# Antibody edits against a GntR family regulator

The antibody Fv studied here covers a broad surface on the N-terminal part of a GntR family transcriptional regulator from Amycolatopsis. This surface takes in the target's N-terminal tail, a helix face of mostly small residues, the loop and short strand that follow, and a second helix bearing acidic side chains. All structures and effects on binding are computed, not measured.

Target sequence: MASLNPDDPRAPFLQVAGGLRAAILSGEYAPGAQLPTYQELADSWGVAVNTAKSAVAHLREEGLVVIRHGKGSFVRTQPAEGDSAIRPEASGDERVWQAIAEIRKRLGEIERKLGEN

Starting heavy and light chains: VH: EVQLVESGGGLVQPGGSLRLSCAASGFTIEYRSMNWVRQAPGKGLEWVGEIQHEYQNYTTHYAESVKGRFTISRDDSKNSLYLQMNSLKTEDTAVYYCARLPPLFPARGKPYNYTDPWGQGTTVTVSS VL: DIVMTQTPLSLSVTPGQPASISCKSSQSLQFSKRHTRLNWVLQKPGQSPQRLIYEVSVRASGVPDRFSGSGSGTDFTLKISRVEAEDVGVYYCMQDLELPTFGQGTKLEIK

Structure prediction before any mutation:
Amino acid sequence: MASLNPDDPRAPFLQVAGGLRAAILSGEYAPGAQLPTYQELADSWGVAVNTAKSAVAHLREEGLVVIRHGKGSFVRTQPAEGDSAIRPEASGDERVWQAIAEIRKRLGEIERKLGEN
Amino acid sequence: EVQLVESGGGLVQPGGSLRLSCAASGFTIEYRSMNWVRQAPGKGLEWVGEIQHEYQNYTTHYAESVKGRFTISRDDSKNSLYLQMNSLKTEDTAVYYCARLPPLFPARGKPYNYTDPWGQGTTVTVSS
Amino acid sequence: DIVMTQTPLSLSVTPGQPASISCKSSQSLQFSKRHTRLNWVLQKPGQSPQRLIYEVSVRASGVPDRFSGSGSGTDFTLKISRVEAEDVGVYYCMQDLELPTFGQGTKLEIK
């Protein structure tokens, strides 16, 4: 069930991004899979379309999502390294995504302690 | 092999308390919302509540029938889910399952090819 | 809460024959233009429940193609094209548009 938590002090776009990040890191959205549209995300979370767009943009900055013009938003098939990190096994390797999840978890903990979630 | 195993069920008097545990293996619960579902003897399934993951600030939701009496918690480091049941009533008698219910949306353009596991259940009997 | 109503509540089918189960919700389960939050769950005798179908019509992993789901809005149907002995059990529709609720269940037996 997706919804904003009124007791969560984070901005709405961060809450939406958190739900999507968990879906990517759990493998519910596999590498190469297309995310729901901005309108679908907005409807799902009860937020404005621009909030959904900001959430996806946040995931793109984290290296979890790529945008394909005219096609939509997709889970990245390669690690969020430079363009020279093209490795076929990395696009489907659940171990790589789990390692990224651990790093993001530690970043989230640091941000919470700093009051910047 | 993905599994959920519940434990902690038993016989308890009305007004009593009981704590159920659910151990997950073959997958991590860390990035998943986890649920409790119950089934009274000879009856259908009833959702009890959920606890969301860290990225959703561990938000919980409960069925009205248990709100204020039941508390769901998790320990991601032990890959475990818990249900604290207080002020138990005879109508709480049921088999209790932990489960990973369907995601919000399946990915577009990709086959959905993982299973949503349910545990084997643990029996709670509330009787004088 | 969204009330889910199943019919029939019990069904006895000769092996090899089709079966059909209806589920009606007290309000539309359409979440967006592309998503409807209706699932089918099967509980075989002596076993825990398992998901059969999600998003009205999408079979979960390992579910045979003789199972199909259809419907929209408030009216949904699960069909089994040729019932087999292993299909016995109780079938539940379930919505997760908001706090999840289940139908009463339909017990399928072999005649």

Residues are numbered sequentially along each chain, not by an antibody scheme. Each round edits the working design, meaning the best so far, and is compared with it.

## Round 1

Phenylalanine in place of heavy Tyr55 ranks about level with the starting design. Either ring lies against target Gly18, Arg21, Ala22 and Leu25, while the backbone hydrogen-bonds to target Arg10, so the hydroxyl appears dispensable. The binder moves, trading a salt bridge between heavy Arg32 and target Glu28 for one between heavy Arg108 and target Glu40. The edit is not kept.

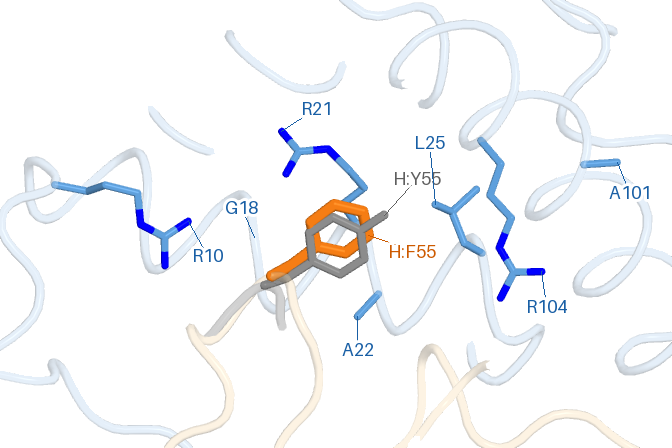
Phenylalanine (orange) in place of heavy Tyr55 (gray), with target residues in blue, including Arg10, Gly18, Arg21, Ala22 and Leu25. In every panel, a dashed line is a polar contact in that particular model; the text follows the consensus of the predictions, so the two can differ.

## Round 2

With phenylalanine in place of heavy Tyr31 and tyrosine in place of heavy Lys110, the design is a far poorer predicted binder. Beforehand, heavy Tyr31 covers target Ala22, Leu25 and Ser26, and heavy Lys110 only grazes target Ala33. The edited antibody cannot be placed reliably, so contacts do not reveal which edit is responsible. Both are dropped.

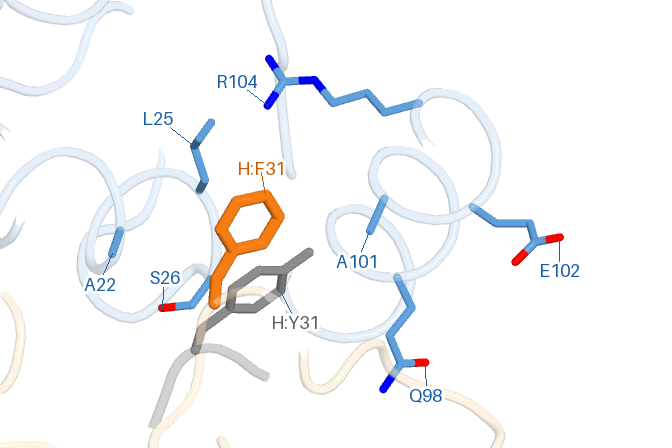
Phenylalanine in place of heavy Tyr31, shown with target Ala22, Leu25 and Ser26.

## Round 3

Valine in place of heavy Tyr55, together with serine in place of heavy Tyr114, scores far below the working design. Heavy Tyr55 spans the target's helix face, whereas heavy Tyr114 hardly reaches target Glu28. A short, branched valine may cover the helix poorly, but the edits are not separated and the resulting complex is too uncertain to inspect. Neither is kept.

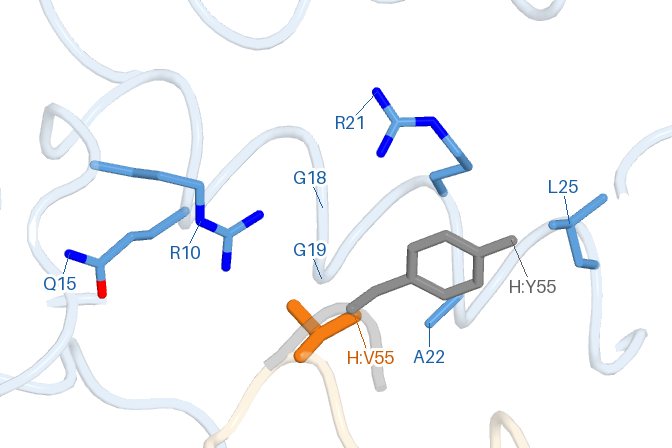
Valine in place of heavy Tyr55, with target Gly18, Arg21, Ala22 and Leu25.

## Round 4

Phenylalanine in place of light His35 leaves predicted binding essentially unchanged. Both rings rest against target Glu40, which now also meets heavy Phe105. The polar nitrogens of histidine seem unnecessary at this stage, but with nothing gained the histidine stays.

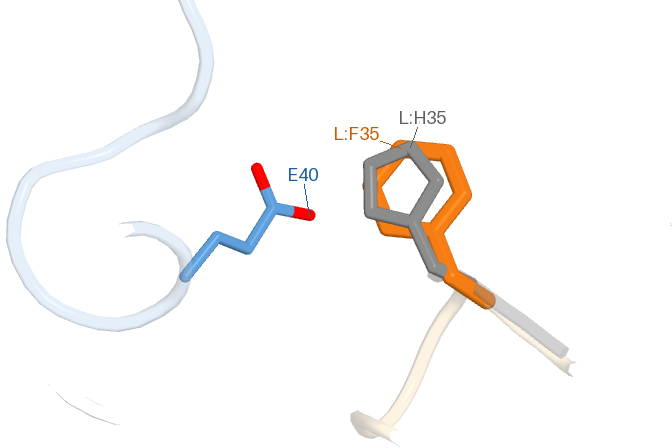
Phenylalanine in place of light His35, with target Glu40.

## Round 5

With phenylalanine in place of heavy Leu104, the design ranks about the same. Leucine contacts target Ala2, and the larger ring reaches target Met1 as well. The binder also repositions and loses the salt bridge from heavy Arg32 to target Glu28, which may offset the added contact. Leucine is retained.

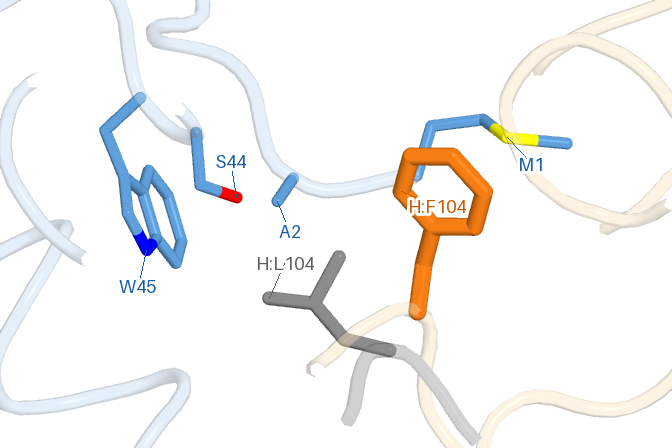
Phenylalanine in place of heavy Leu104, with target Met1, Ala2, Ser44 and Trp45.

## Round 6

Lysine in place of light Arg34 scores on a par with the working design. Arginine lies along target Glu40 and forms a salt bridge with it, while lysine scarcely meets it as the binder resettles. That bridge therefore seems to contribute little. The edit is set aside.

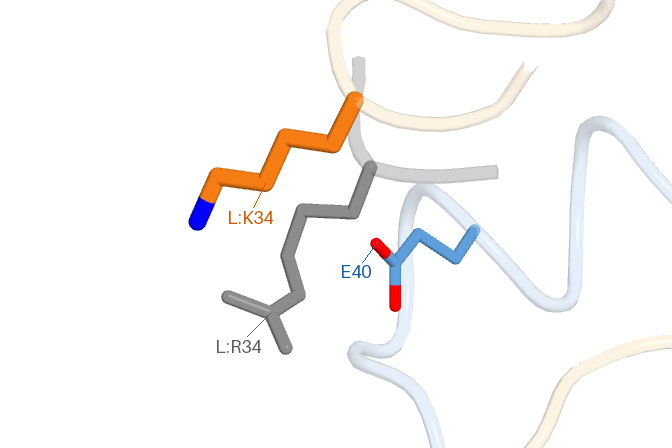
Lysine in place of light Arg34, with target Glu40.

## Round 7

This round puts phenylalanine in place of heavy Tyr55, leucine in place of heavy Pro103 and leucine in place of heavy Phe105. The modelled interface improves greatly, and all three edits enter the working design.

Heavy Phe55 repeats the tyrosine's contacts and is neutral alone in round 1, which points toward the two CDR-H3 leucines. With the binder reseated, heavy Leu103 adds target Tyr29 to the proline's contact with target Glu28. Heavy Leu105 keeps the backbone hydrogen bond to target Tyr29 and the contacts with target Pro36 and Ser44, and also reaches target Glu40 and Leu41. Flexible aliphatic side chains may follow this surface better than rigid rings, though neither leucine is tested alone.

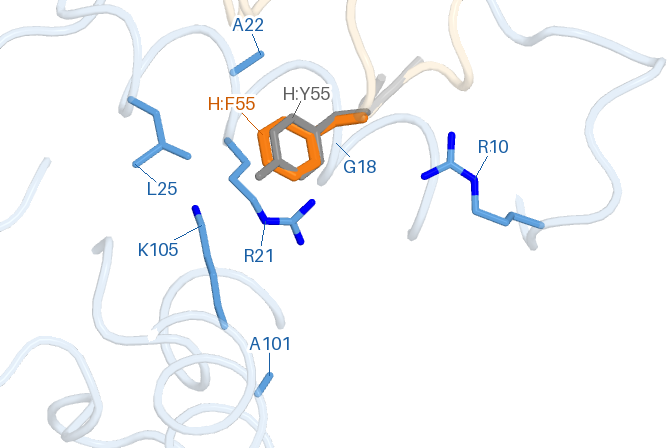
Phenylalanine in place of heavy Tyr55, with target Arg10, Gly18, Arg21, Ala22 and Leu25.

## Round 8

Aspartate in place of heavy Phe55 and isoleucine in place of heavy Gln56 are together predicted to impair binding. Aspartate keeps the backbone bond to target Arg10 and still meets target Gly18, but loses target Arg21, Ala22 and Leu25. Isoleucine stays against target Trp45, giving up target Gly19 and a hydrogen bond to the backbone of target Gln15. Other CDR-H2 contacts with target Met1 and Asn5 also go.

A small charged group is plausibly a poor cover for this largely nonpolar patch, and an isoleucine side chain cannot hydrogen-bond, so either edit could contribute. Both are discarded.

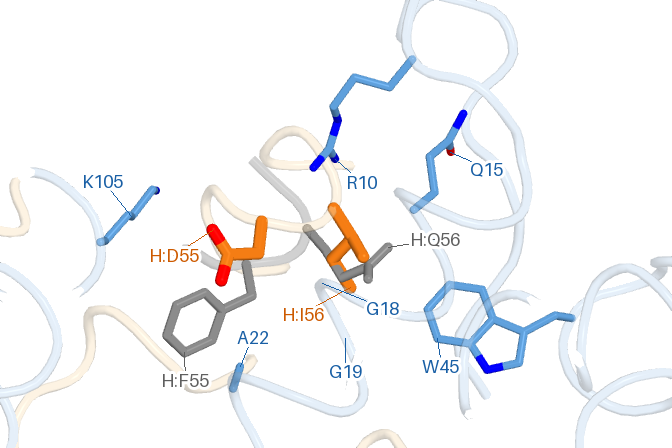
Aspartate in place of heavy Phe55 and isoleucine in place of heavy Gln56, with target Arg10, Gln15, Gly18, Gly19, Ala22 and Trp45.

## Round 9

Lysine in place of heavy Arg108 and lysine in place of light Glu98 make no clear difference to the ranking. Heavy Lys108 preserves the main-chain hydrogen bond with target Gln34, but loses arginine's packing along target Gln34, Leu35 and Pro36 and its salt bridge to target Glu40. Light residue 98 only skims target Met1 with either charge. The backbone at heavy 108 may thus matter more than the side chain. Neither edit is carried forward.

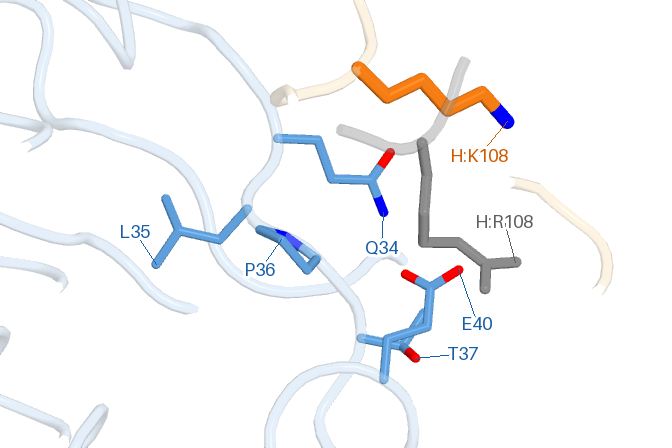
Lysine in place of heavy Arg108, with target Gln34, Leu35, Pro36, Thr37 and Glu40.

## Round 10

With tyrosine in place of heavy Phe55, proline in place of heavy Leu103 and lysine in place of heavy Arg108, the design ranks worse. The tyrosine no longer reaches target Leu25, and the lysine again keeps only its backbone bond to target Gln34. The proline loses target Tyr29 and most of its contact with target Glu28. Since the exchanges at heavy 55 and 108 appear tolerated in rounds 1 and 9, losing heavy Leu103 is the likeliest cause, although it is not isolated. The working design stands.

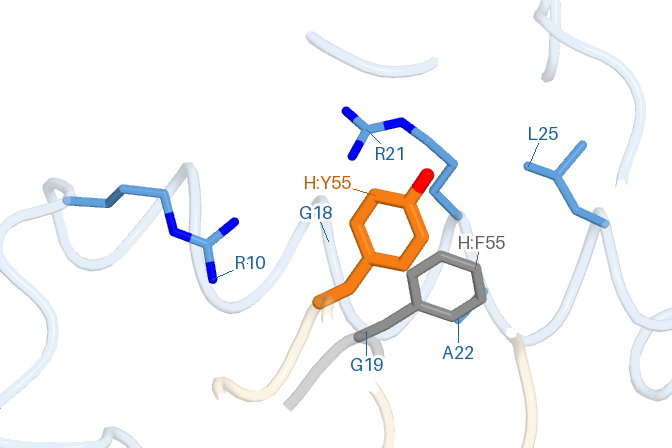
Tyrosine in place of heavy Phe55, with target Arg10, Gly18, Arg21, Ala22 and Leu25.

## Round 11

The edits are asparagine in place of heavy Leu103, alanine in place of heavy Arg108 and tyrosine in place of light Arg34. The modelled interface deteriorates. Asparagine makes only glancing contacts where leucine sat against target Glu28 and Tyr29, and alanine retains just the backbone bond to target Gln34. Neither arginine remains to pair with target Glu40, though light His35 gains a hydrogen bond to it. CDR-H2 also loses contacts with target Met1 and Asn5. Reduced nonpolar packing and lost charge pairing could both play a part, and none of the edits is kept.

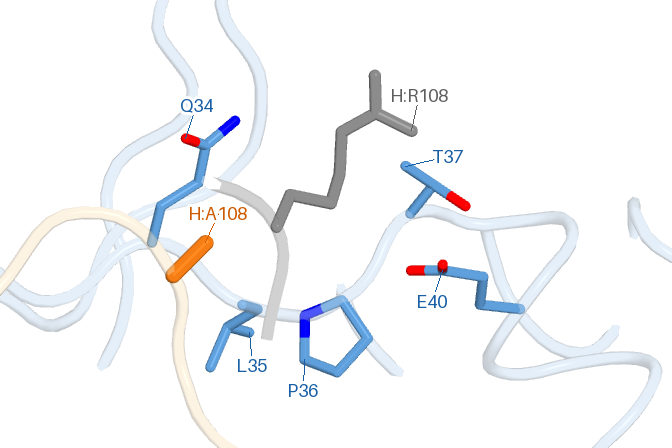
Alanine in place of heavy Arg108, with target Gln34, Leu35, Pro36, Thr37 and Glu40.

## Round 12

Isoleucine in place of light Phe31 gives a better predicted binder and joins the working design. Both side chains contact target Asp43 and Ser44, so the local partners do not explain the gain. The smaller residue may let the antibody settle differently: heavy Lys110 now lies against target Gly32 and Ala33, while heavy Glu50 loses its packing against target Met1.

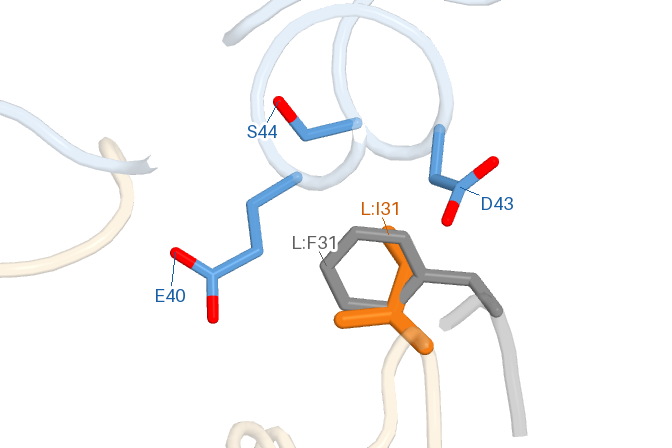
Isoleucine in place of light Phe31, with target Glu40, Asp43 and Ser44.

## Round 13

Tyrosine in place of heavy Phe55, combined with glycine in place of heavy Pro102, scores above the working design. Both edits are carried forward. The tyrosine keeps the ring's contacts except target Leu25, and heavy residue 102 remains at the fringe of target Glu28.

Elsewhere, heavy Tyr31 gains contact with target Ser26, and heavy Arg32 exchanges a hydrogen bond to that residue's backbone for a salt bridge with target Glu28. A hydrogen bond from heavy Asn57 to target Asp8 and the salt bridge from light Arg34 to target Glu40 are lost. Glycine may act indirectly by relaxing CDR-H3, but its share cannot be separated from the tyrosine's.

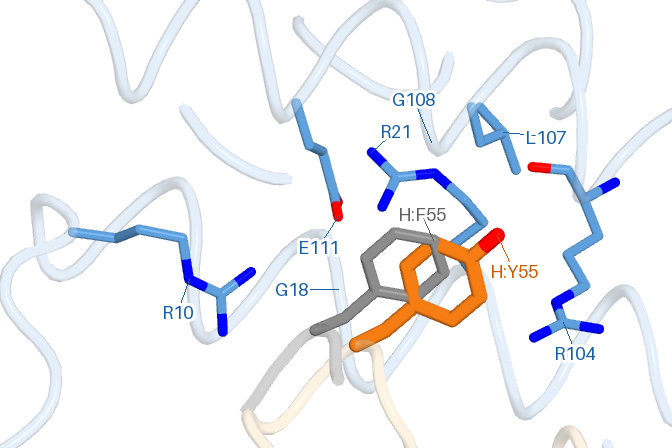
Tyrosine in place of heavy Phe55, with target residues including Arg10, Gly18 and Arg21.

## Round 14

With leucine in place of heavy Tyr31, the modelled interface holds steady. Leucine keeps target Leu25 and Ser26 but not Ala22. Meanwhile heavy Tyr55 regains target Leu25 and heavy Trp47 meets target Met1. An aliphatic side chain apparently serves about as well as the ring here. The tyrosine stays.

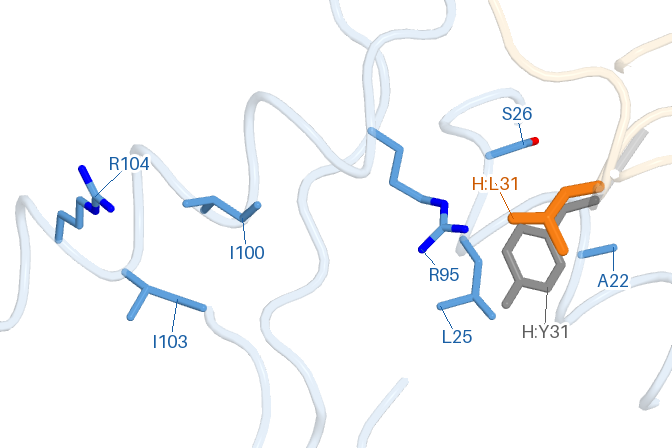
Leucine in place of heavy Tyr31, with target residues including Ala22, Leu25 and Ser26.

## Round 15

Glycine in place of heavy Tyr112 ranks alongside the working design. The tyrosine only brushes target Glu28, and glycine is similarly peripheral to target Gly27, Glu28 and Ala30, which may be why the ring is not missed. A new main-chain hydrogen bond between heavy Asn113 and target Gly27, and a restored salt bridge from light Arg34 to target Glu40, bring no net gain. The edit is not adopted.

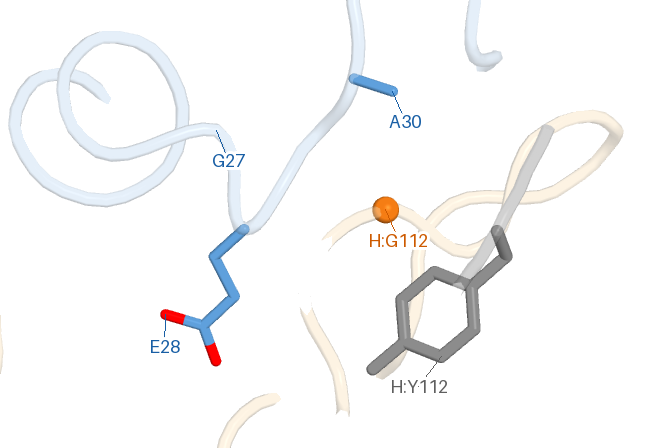
Glycine in place of heavy Tyr112, with target Gly27, Glu28 and Ala30.

## Round 16

Asparagine in place of heavy Tyr31 is predicted to impair binding severely. It still meets target Ala22 and Leu25 but loses Ser26, whose backbone now hydrogen-bonds to heavy Arg32. So modest a change in contacts does not account for so large a drop. Given that leucine is tolerated, a reasonable inference is that a polar amide is costly to bury against the target's alanine and leucine. The edit is rejected.

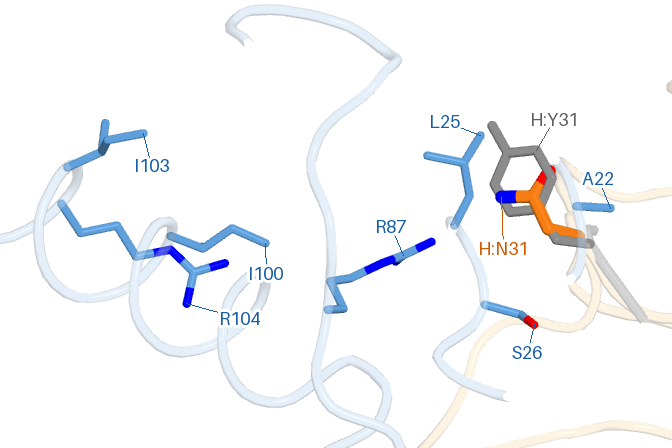
Asparagine in place of heavy Tyr31, with target residues including Ala22, Leu25 and Ser26.

## Round 17

With valine in place of heavy Leu105, leucine in place of heavy Pro111 and serine in place of light Ile31, the design ranks far worse. In the working design, heavy Leu105 contacts target Pro36, Glu40 and Ser44, light Ile31 covers target Asp43 and Ser44, and heavy Pro111 just skirts target Ala30. Shrinking both side chains around target Ser44 may undo that packing, and removing the proline may alter the loop. No trustworthy complex emerges to check either idea, and the edits are dropped.

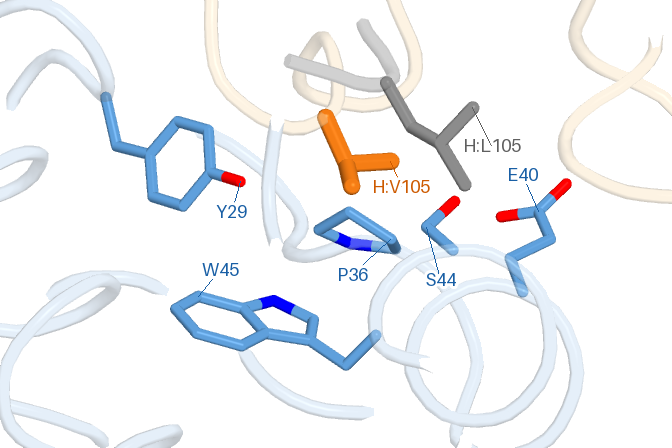
Valine in place of heavy Leu105, with target Tyr29, Pro36, Glu40, Ser44 and Trp45.

## The final design

The best design overall is that of round 13, which ranks far above the start and has a confidently predicted interface. It carries glycine in place of heavy Pro102, leucine in place of both heavy Pro103 and heavy Phe105, and isoleucine in place of light Phe31. Heavy residue 55 is back to its original tyrosine.

Final sequences: VH: EVQLVESGGGLVQPGGSLRLSCAASGFTIEYRSMNWVRQAPGKGLEWVGEIQHEYQNYTTHYAESVKGRFTISRDDSKNSLYLQMNSLKTEDTAVYYCARLGLLLPARGKPYNYTDPWGQGTTVTVSS VL: DIVMTQTPLSLSVTPGQPASISCKSSQSLQISKRHTRLNWVLQKPGQSPQRLIYEVSVRASGVPDRFSGSGSGTDFTLKISRVEAEDVGVYYCMQDLELPTFGQGTKLEIK

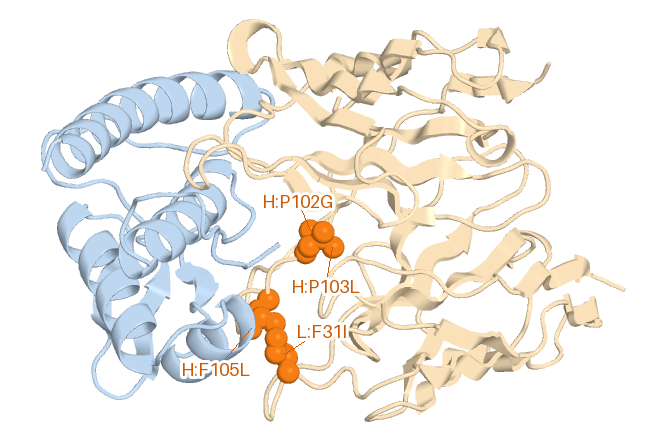
The whole final complex, with the target pale blue, the binder pale orange and side chains that differ from the start as orange spheres.

## What this target wants from a binder

On the helix face from target Gly18 to Ser26, the predictions favor substantial nonpolar cover: tyrosine or phenylalanine at heavy 55, and tyrosine or leucine at heavy 31. They strongly disfavor asparagine at heavy 31. Valine or aspartate at heavy 55 and phenylalanine at heavy 31 also warrant caution, though each appears only alongside another edit.

Across the target's tail, loop and acidic helix, they favor medium-sized aliphatic side chains. In the final model, heavy Leu103 and Leu104 meet target Met1 and Ala2, while heavy Leu105 and light Ile31 converge on target Ser44. The preferred design pairs these with glycine at heavy 102. Combinations that put proline or asparagine at heavy 103, or shrink heavy 105 and light 31 together, rank worse.

Backbone hydrogen bonds from heavy 55, 105 and 108 to target Arg10, Tyr29 and Gln34 are present in both the first and final models and look worth preserving, whereas individual salt bridges to target Glu40 appear expendable. Overall, the predictions favor keeping those backbone anchors and fitting nonpolar side chains closely around them.